# Editing a nanobody against a Terriglobia transglycosylase SLT domain-containing protein

The target was a transglycosylase SLT domain-containing protein from Terriglobia: MRKLITSGMFVMGIVSLPVSMSLSQARTTPSSDYRNDPRLQTLRNFFSKAECPAAKYSEAFLEAADAYELDWRLLPSLSFVESTGGKSARFNNLFGWDSGRAHFPNPIAAIHAVGYKLANSILYKDKSLDRLLATYNPKLEYAQKVKSVMRRISPSE

The starting nanobody, numbered sequentially along its chain, was: QVQLVETGGGLVQPGGSLRLSCAASGFNFSRFYMGWARQVPGKGLEWVSYISKDGSTGYQDSVKGRFTISRDNAKSTVYLQMNSLKPEDTAVYYCATFALIGEDEVLLLSWGQGTQVTVSS

Co-folded model of the target and the binder:
Amino acid sequence: MRKLITSGMFVMGIVSLPVSMSLSQARTTPSSDYRNDPRLQTLRNFFSKAECPAAKYSEAFLEAADAYELDWRLLPSLSFVESTGGKSARFNNLFGWDSGRAHFPNPIAAIHAVGYKLANSILYKDKSLDRLLATYNPKLEYAQKVKSVMRRISPSE
Amino acid sequence: QVQLVETGGGLVQPGGSLRLSCAASGFNFSRFYMGWARQVPGKGLEWVSYISKDGSTGYQDSVKGRFTISRDNAKSTVYLQMNSLKPEDTAVYYCATFALIGEDEVLLLSWGQGTQVTVSS
Repeated sequence: MRKLITSGMFVMGIVSLPVSMSLSQARTTPSSDYRNDPRLQTLRNFFSKAECPAAKYSEAFLEAADAYELDWRLLPSLSFVESTGGKSARFNNLFGWDSGRAHFPNPIAAIHAVGYKLANSILYKDKSLDRLLATYNPKLEYAQKVKSVMRRISPSE
Repeated sequence: QVQLVETGGGLVQPGGSLRLSCAASGFNFSRFYMGWARQVPGKGLEWVSYISKDGSTGYQDSVKGRFTISRDNAKSTVYLQMNSLKPEDTAVYYCATFALIGEDEVLLLSWGQGTQVTVSS
């Protein structure tokens, strides 16, 4: 059972979501350590001030941004514009993926699935921020909303 | 575009060995968890092994001690050394990029076309 991802302006024909699987014997191998990273507290403060459920996934946002080489403010800002940081999300779909129809096993999966697509999909790869945002949502004011949130998180960085 | 190309599958007798290779391109290989999943006939897709960007590894219980995953970041290549093969290891093996999404859950991000491994006398 596959769902189309349409909220981010995926071209027709992209019909699958990433597959998740259980690790029955997975070691919890820590990813990067963000405890002393000032971006972590900045994201936590931003989301907590607005009482967003996404605050507890701030580390996952940073991990995905670093893994996929995205501006660290991008995914948090998209989630804020699309679901107010999770307040209006259904099925862990923080990003309104597939016109709100996408289902994720948890919010961390949504963060990684969307981040990976923005970095590696033919639709998004190597685009400037303005072009990426116009592809994600072609409404004239959308890119300005997302960039405004990015500046609220951290100016120019 | 992301490409993952598996090689090294084939027919082998029980107790035998095979070494799978996966050539990766189109992404920053050294930043990704890499791993192997397999499609066993009559069953769903199951993970086999992963290797983190820092070299830490994980294995499904049924393959621990028999399979060894490794990576060569300079060649953008992942390997799976499979020893002491059993008929139940018969599957199509897919090289994949992974994300950890919980203590005991992974998300497949991309995968290749797969390579057939058949263990039969």

All structures and binding outcomes described here were predicted from modelled interfaces, and none was measured.

## Step 1: R31N, I101V and V106P

Binding was modelled for R31N, I101V and V106P, which weakened it and left the starting design as the incumbent, or best so far. In CDR1, Arg31 had formed a salt bridge with target Glu69, which neutral asparagine cannot do. In CDR3, Ile101 had rested against target Ile108 and Ala109, while Val106 had hydrogen-bonded to target Met21, backbone to backbone. Proline lacks an amide hydrogen and may have disrupted that pairing, but the variant could not be placed reliably.

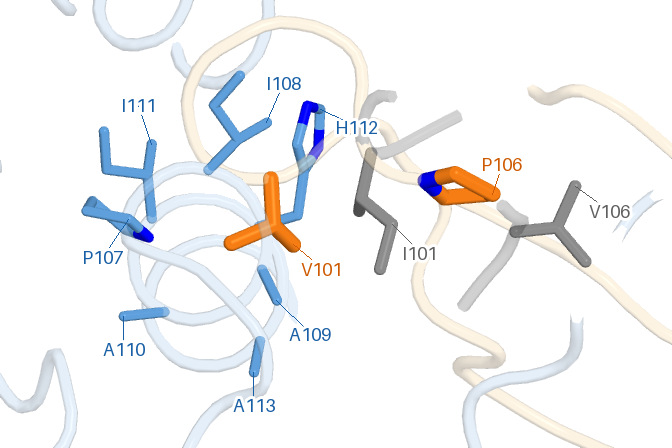
I101V and V106P, overlaid on the earlier pose near target Ile108 and Ala109, with old side chains gray, new ones orange and target residues blue. Each close-up shows one of several predicted models, with close polar atoms joined by dashes; the description keeps to bonds found in a majority of the models.

## Step 2: F98Y, V106T and L107A

Put simply, the CDR3 edits F98Y, V106T and L107A were predicted to loosen binding, and were discarded. Binder Phe98 had made no lasting contact, but Val106 had lain against target Met21 and Leu23, and Leu107 against target Pro18, Ala109 and Ala113. No dependable pose emerged, although polar threonine and small alanine plausibly covered these nonpolar surfaces less well.

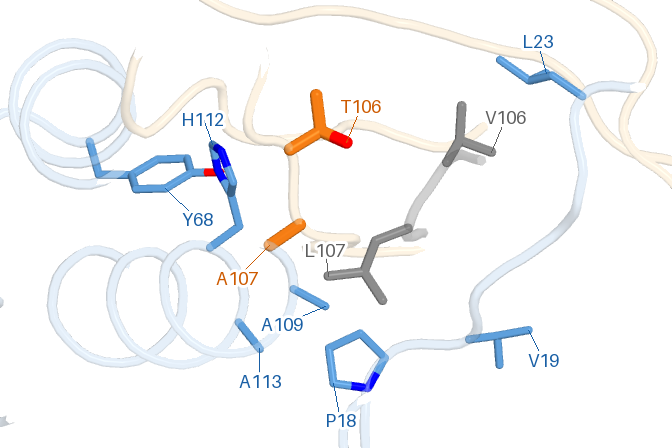
V106T and L107A, overlaid on the earlier pose near target Pro18, Leu23 and Ala109.

## Step 3: Y33F, Y50V and F98W

For Y33F, Y50V and F98W, the predicted verdict was weaker binding, so the incumbent stood. Tyr33 in CDR1 had grazed target Thr29 and Ser31, and Tyr50 in CDR2 had leaned on target Leu23. Valine may have been too short to replace that ring, but the variant's placement was uncertain.

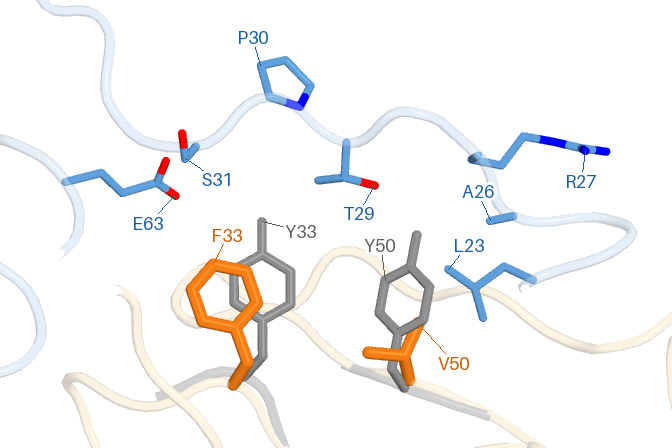
Y50V and Y33F, overlaid on the earlier pose near target Leu23, Thr29 and Ser31.

## Step 4: Y50D, I101M and D104K

Y50D, I101M and D104K were examined next; they reduced predicted binding and were dropped. Y50D put a charge where the binder had met target Leu23, and I101M substituted a flexible chain beside target Ile108. D104K reversed the charge of a CDR3 residue whose backbone had bonded to target Leu23. Without a trustworthy pose, the cause remained open.

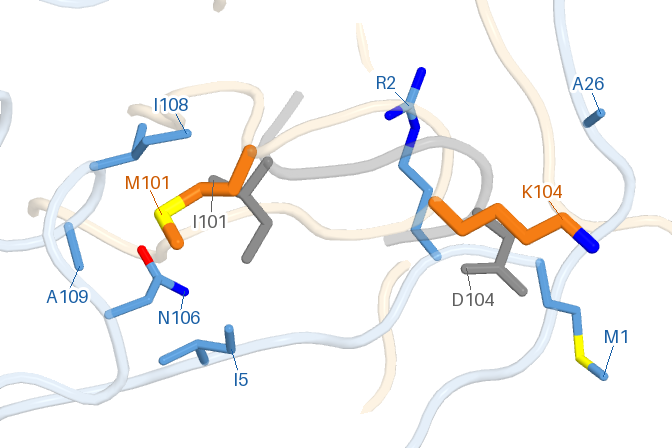
I101M and D104K with target Ala26, Asn106, Ile108 and Ala109.

## Step 5: F32N, G58A and F98V

The predicted effect of F32N, G58A and F98V on binding was a large improvement, and this variant became the incumbent. Phe32 in CDR1 had packed against target Tyr68 and Tyr116, whereas Asn32 only brushed target Ala67 and Tyr68. Binder positions 58 (CDR2) and 98 held no stable contact before or after.

The pose shifted, however. Binder Thr97 gained a hydrogen bond to target Tyr116, and binder Arg31 and Trp47 reached target Ala67 and Leu17, respectively, while some packing on target Met21 and Leu23 was lost. Removing bulky rings may have let the loops settle differently, but the edited residues' own contacts did not explain the gain.

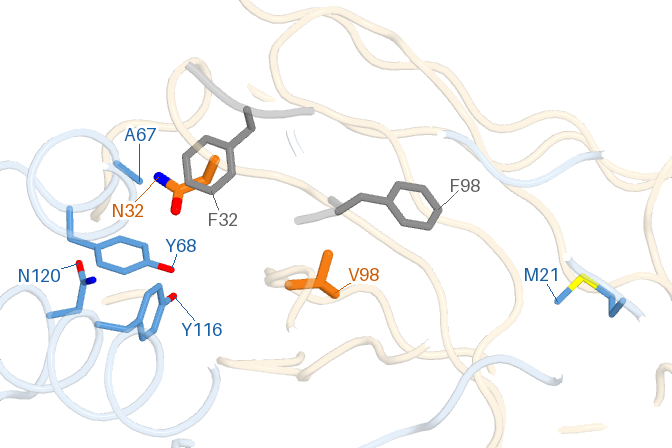
F32N and F98V with target Ala67, Tyr68 and Tyr116.

## Step 6: Y50F, V98L and L100P

Binding was computed for Y50F, V98L and L100P, which helped it, and all were carried forward. Binder Tyr50 had by now only skimmed target Leu17; Phe50 lay against target Leu23 and Thr28, whose carbon atoms suit a nonpolar ring. In CDR3, Pro100 met target Thr28 where Leu100 had met target Pro30, and position 98 still lacked a steady partner.

As the pose moved, framework Leu45 and Trp47 picked up target Met21, Leu23 and Ala26, while contacts with target Ile14 and Leu17 lapsed. Better hydrophobic packing and a stiffer loop may both have contributed.

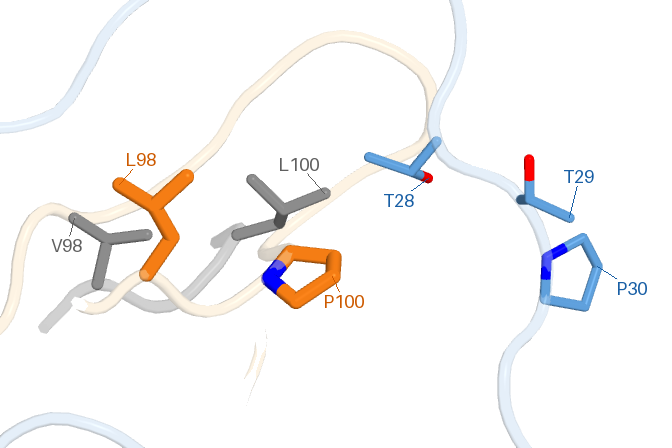
L100P and V98L with target Thr28, Thr29 and Pro30.

## Step 7: F50Y, A58Y and L98I

For F50Y, A58Y and L98I, the modelled verdict was worse binding, and the incumbent remained. Binder Tyr58 reached target Leu23 and Gln25, where alanine had merely grazed target Arg27, but Tyr50 lost the packing of Phe50, and Ile98 found no partner. The framework also left target Met21, suggesting that the new contacts came at the price of a poorer overall fit.

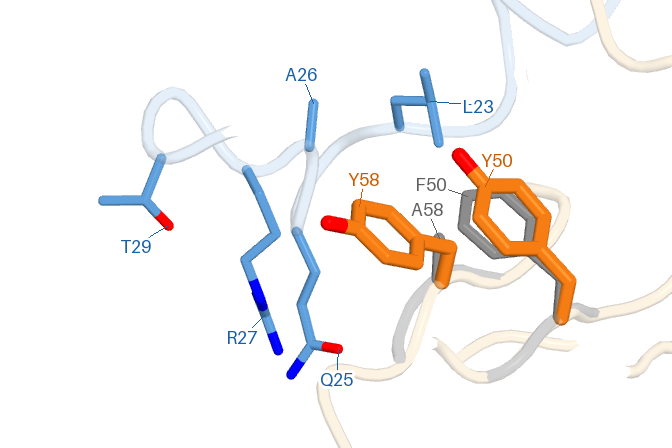
F50Y and A58Y near target Leu23, Gln25 and Arg27, with the old binder overlaid on the new pose.

## Step 8: R31K, Y33F and L107N

In short, R31K, Y33F and L107N made predicted binding much weaker and were rejected. No convincing pose was found. Binder Tyr33 had hydrogen-bonded to the backbone of target Thr29, probably through the hydroxyl that phenylalanine lacks. Lys31 kept the charge but not the geometry with which arginine had engaged target Asp66 and Glu69, and polar Asn107 seemed ill suited to target Pro18, Ala109 and Ala113.

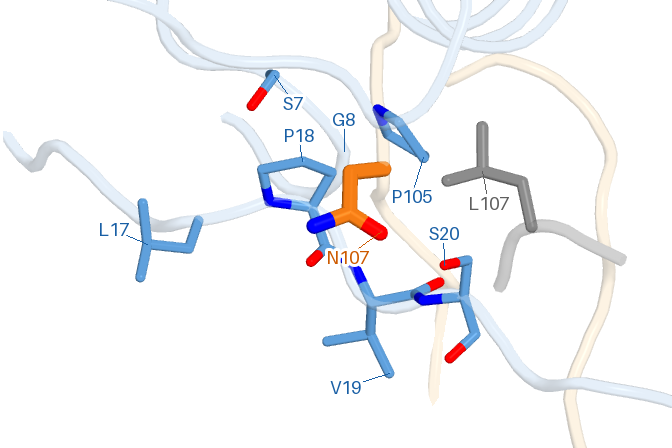
L107N, overlaid on the earlier pose near target Leu17, Pro18 and Val19.

## Step 9: R31F, N32V and E103N

When R31F, N32V and E103N were examined, predicted binding fell sharply, and they were set aside. Binder Phe31 touched target Asp66 and Ala67 but forfeited the salt bridge to Glu69, while binder Val32 stayed as peripheral as asparagine. In CDR3, Asn103 lost the glutamate's salt bridge to target Arg27 and its backbone bonds to target Thr28. Losing these charge pairs probably contributed.

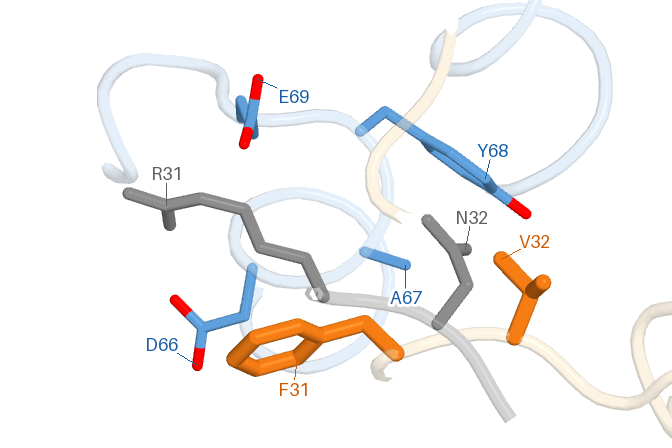
R31F and N32V with target Asp66, Ala67, Tyr68 and Glu69.

## Step 10: Y59W, E103R and L107V

Judged against the incumbent, Y59W, E103R and L107V brought a large reduction in modelled binding and were not kept. In CDR2, Trp59 lay against target Arg27, where tyrosine had brushed target Ala26. Binder Arg103 lost the bridge to that arginine, perhaps through repulsion, and Val107 seemed too short to reach the target patch that leucine had covered.

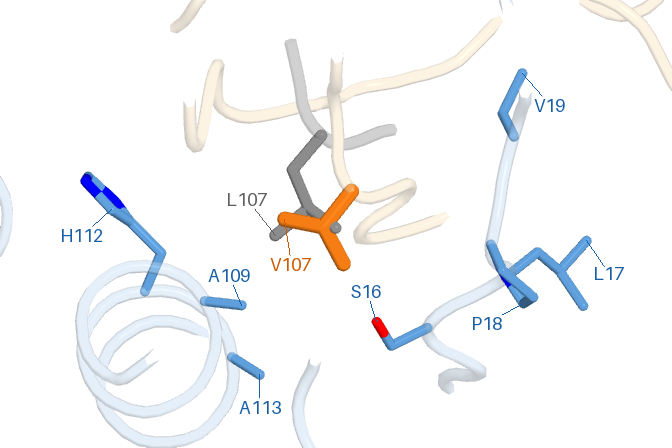
L107V with target Pro18, Ala109 and Ala113.

## Step 11: F27L, P100D and S110G

Binding was modelled for F27L, P100D and S110G, which hurt it greatly and left the incumbent unchanged. Phe27 in CDR1 had scarcely reached target Asn120. In CDR3, Pro100 had rested on target Thr28, and Ser110 had hydrogen-bonded to target Tyr116. Removing proline and adding glycine may have slackened the loop, though no reliable structure confirmed this.

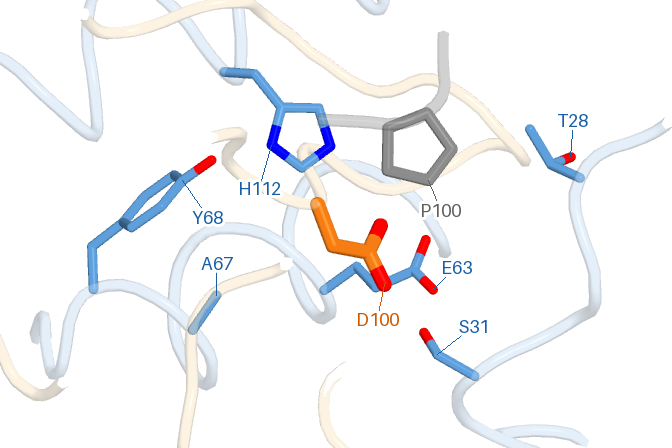
P100D, overlaid on the earlier pose near target Thr28, Ser31 and Glu63.

## Step 12: R31K, L108M and L109E

Put plainly, R31K, L108M and L109E gave a far looser predicted hold and were discarded. Besides altering the partner of target Glu69, they replaced CDR3 leucines that had covered target Val19 and Met21 (Leu108) and target Tyr68 and Tyr116 (Leu109). Burying glutamate against those rings was a likely cost, although the pose was unresolved.

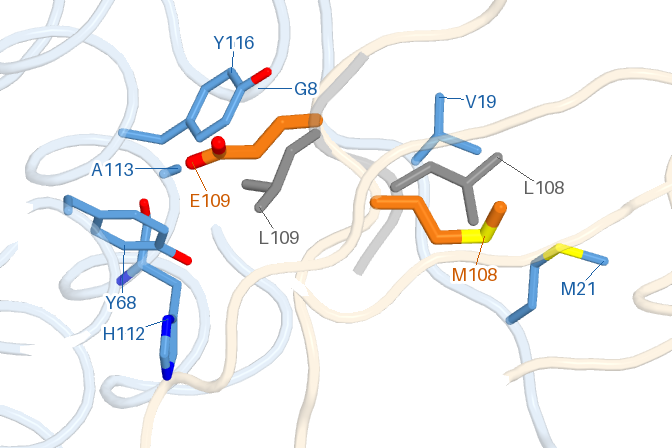
L109E and L108M, overlaid on the earlier pose near target Val19, Met21, Tyr68 and Tyr116.

## Step 13: L107M, L108M and S110M

For L107M, L108M and S110M, the computed verdict was much worse binding, so none was retained. Binder Met107 kept target Ala109 and Ala113 but lost Pro18. Binder Met108 lost the backbone pairing with target Val19, and Met110 touched target Tyr116 without a hydrogen bond. Binder Arg31 also switched its salt bridge from target Glu69 to Asp66, suggesting that the longer chains had together unseated the nanobody.

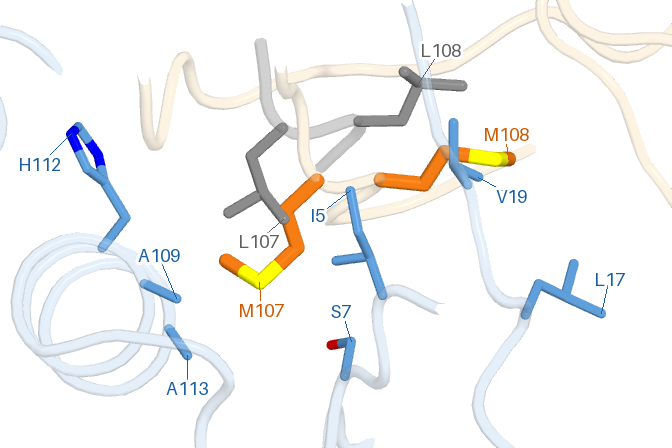
L107M and L108M with target Leu17, Val19, Ala109 and Ala113.

## Step 14: P100Q, L108R and S110A

P100Q, L108R and S110A were then assessed; they greatly reduced predicted binding and were dropped. The binder lost its rigid proline beside target Thr28 and its hydroxyl beside target Tyr116, and gained a charge where it had covered target Val19 and Met21. Any of these could have mattered, and the complex could not be modelled with confidence.

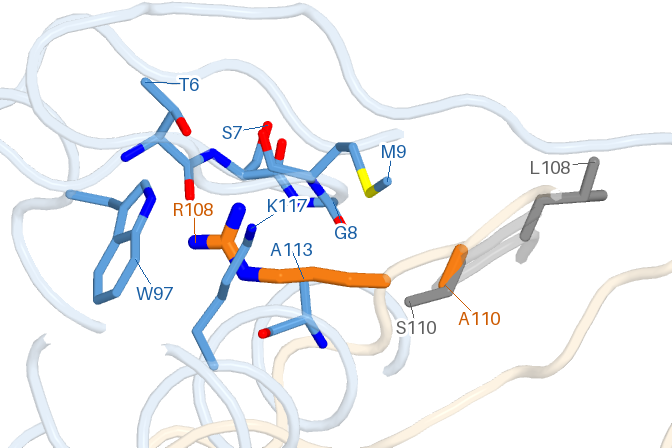
L108R and S110A, overlaid on the earlier pose near target Gly8, Ala113 and Lys117.

## Step 15: N32L, F50Y and L108M

The predicted effect of N32L, F50Y and L108M on binding was roughly neutral, so the incumbent stayed. Binder Leu32 turned a glancing contact into packing against target Ala67, Tyr68 and Tyr116. Binder Tyr50 kept the ring's contacts and added hydrogen bonds to target Arg27 and Thr29, while Met108 reproduced the leucine's interactions. The extra contacts brought no evident gain, but methionine at 108 appeared tolerable here.

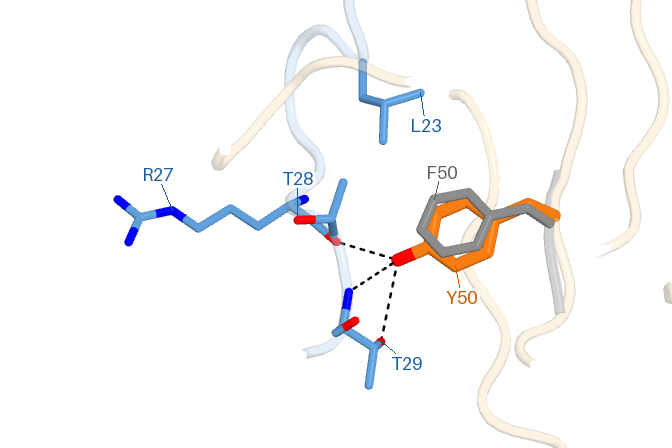
F50Y with target Leu23, Arg27, Thr28 and Thr29.

## Step 16: F50Y, V106P and L108M

Binding was computed for F50Y, V106P and L108M, which harmed it severely, and they were rejected. No credible pose emerged. Because F50Y and L108M had been tolerated in step 15, albeit alongside N32L, suspicion fell on V106P. As in step 1, proline probably broke the backbone pairing with target Met21.

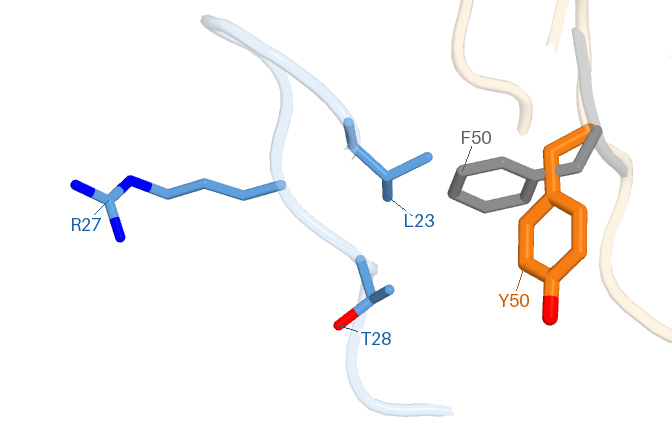
F50Y, overlaid on the earlier pose near target Leu23, Arg27 and Thr28.

## The design with F32N, Y50F, G58A, F98L and L100P

The best design came from step 6 and was predicted to bind far better than the start: QVQLVETGGGLVQPGGSLRLSCAASGFNFSRNYMGWARQVPGKGLEWVSFISKDGSTAYQDSVKGRFTISRDNAKSTVYLQMNSLKPEDTAVYYCATLAPIGEDEVLLLSWGQGTQVTVSS

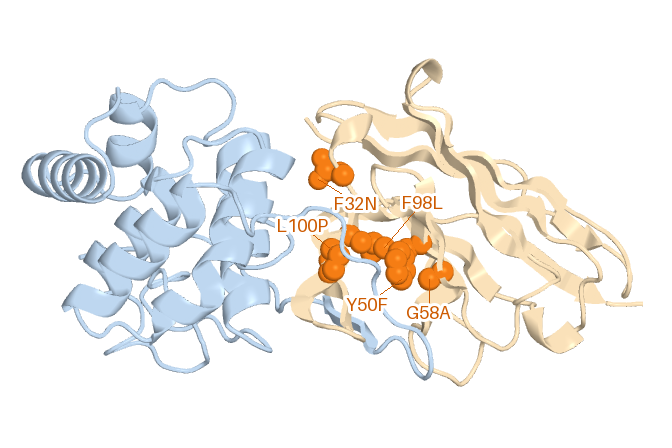
The whole final complex, with the target pale blue, the binder pale orange and side chains that differ from the start as orange spheres.

The predictions favored a CDR3 whose backbone at Asp104, Val106 and Leu108 paired with target Leu23, Met21 and Val19. They favored leucine at binder 107, facing target Pro18, Ala109 and Ala113, and at 109, facing target Tyr68 and Tyr116, with leucine or methionine at 108. An aromatic ring at binder 50 joined framework Leu45 and Trp47 around target Met21 and Leu23. Binder Arg31 and Glu103 supplied opposite charges to target Glu69 and Arg27, while the small polar residues Thr97 and Ser110 hydrogen-bonded to target Tyr116.

The models argued against proline at binder 106, short or polar residues at 107, charges at 108 or 109, and loss of the salt bridges. Since every step combined edits, these preferences remained inferences about individual positions.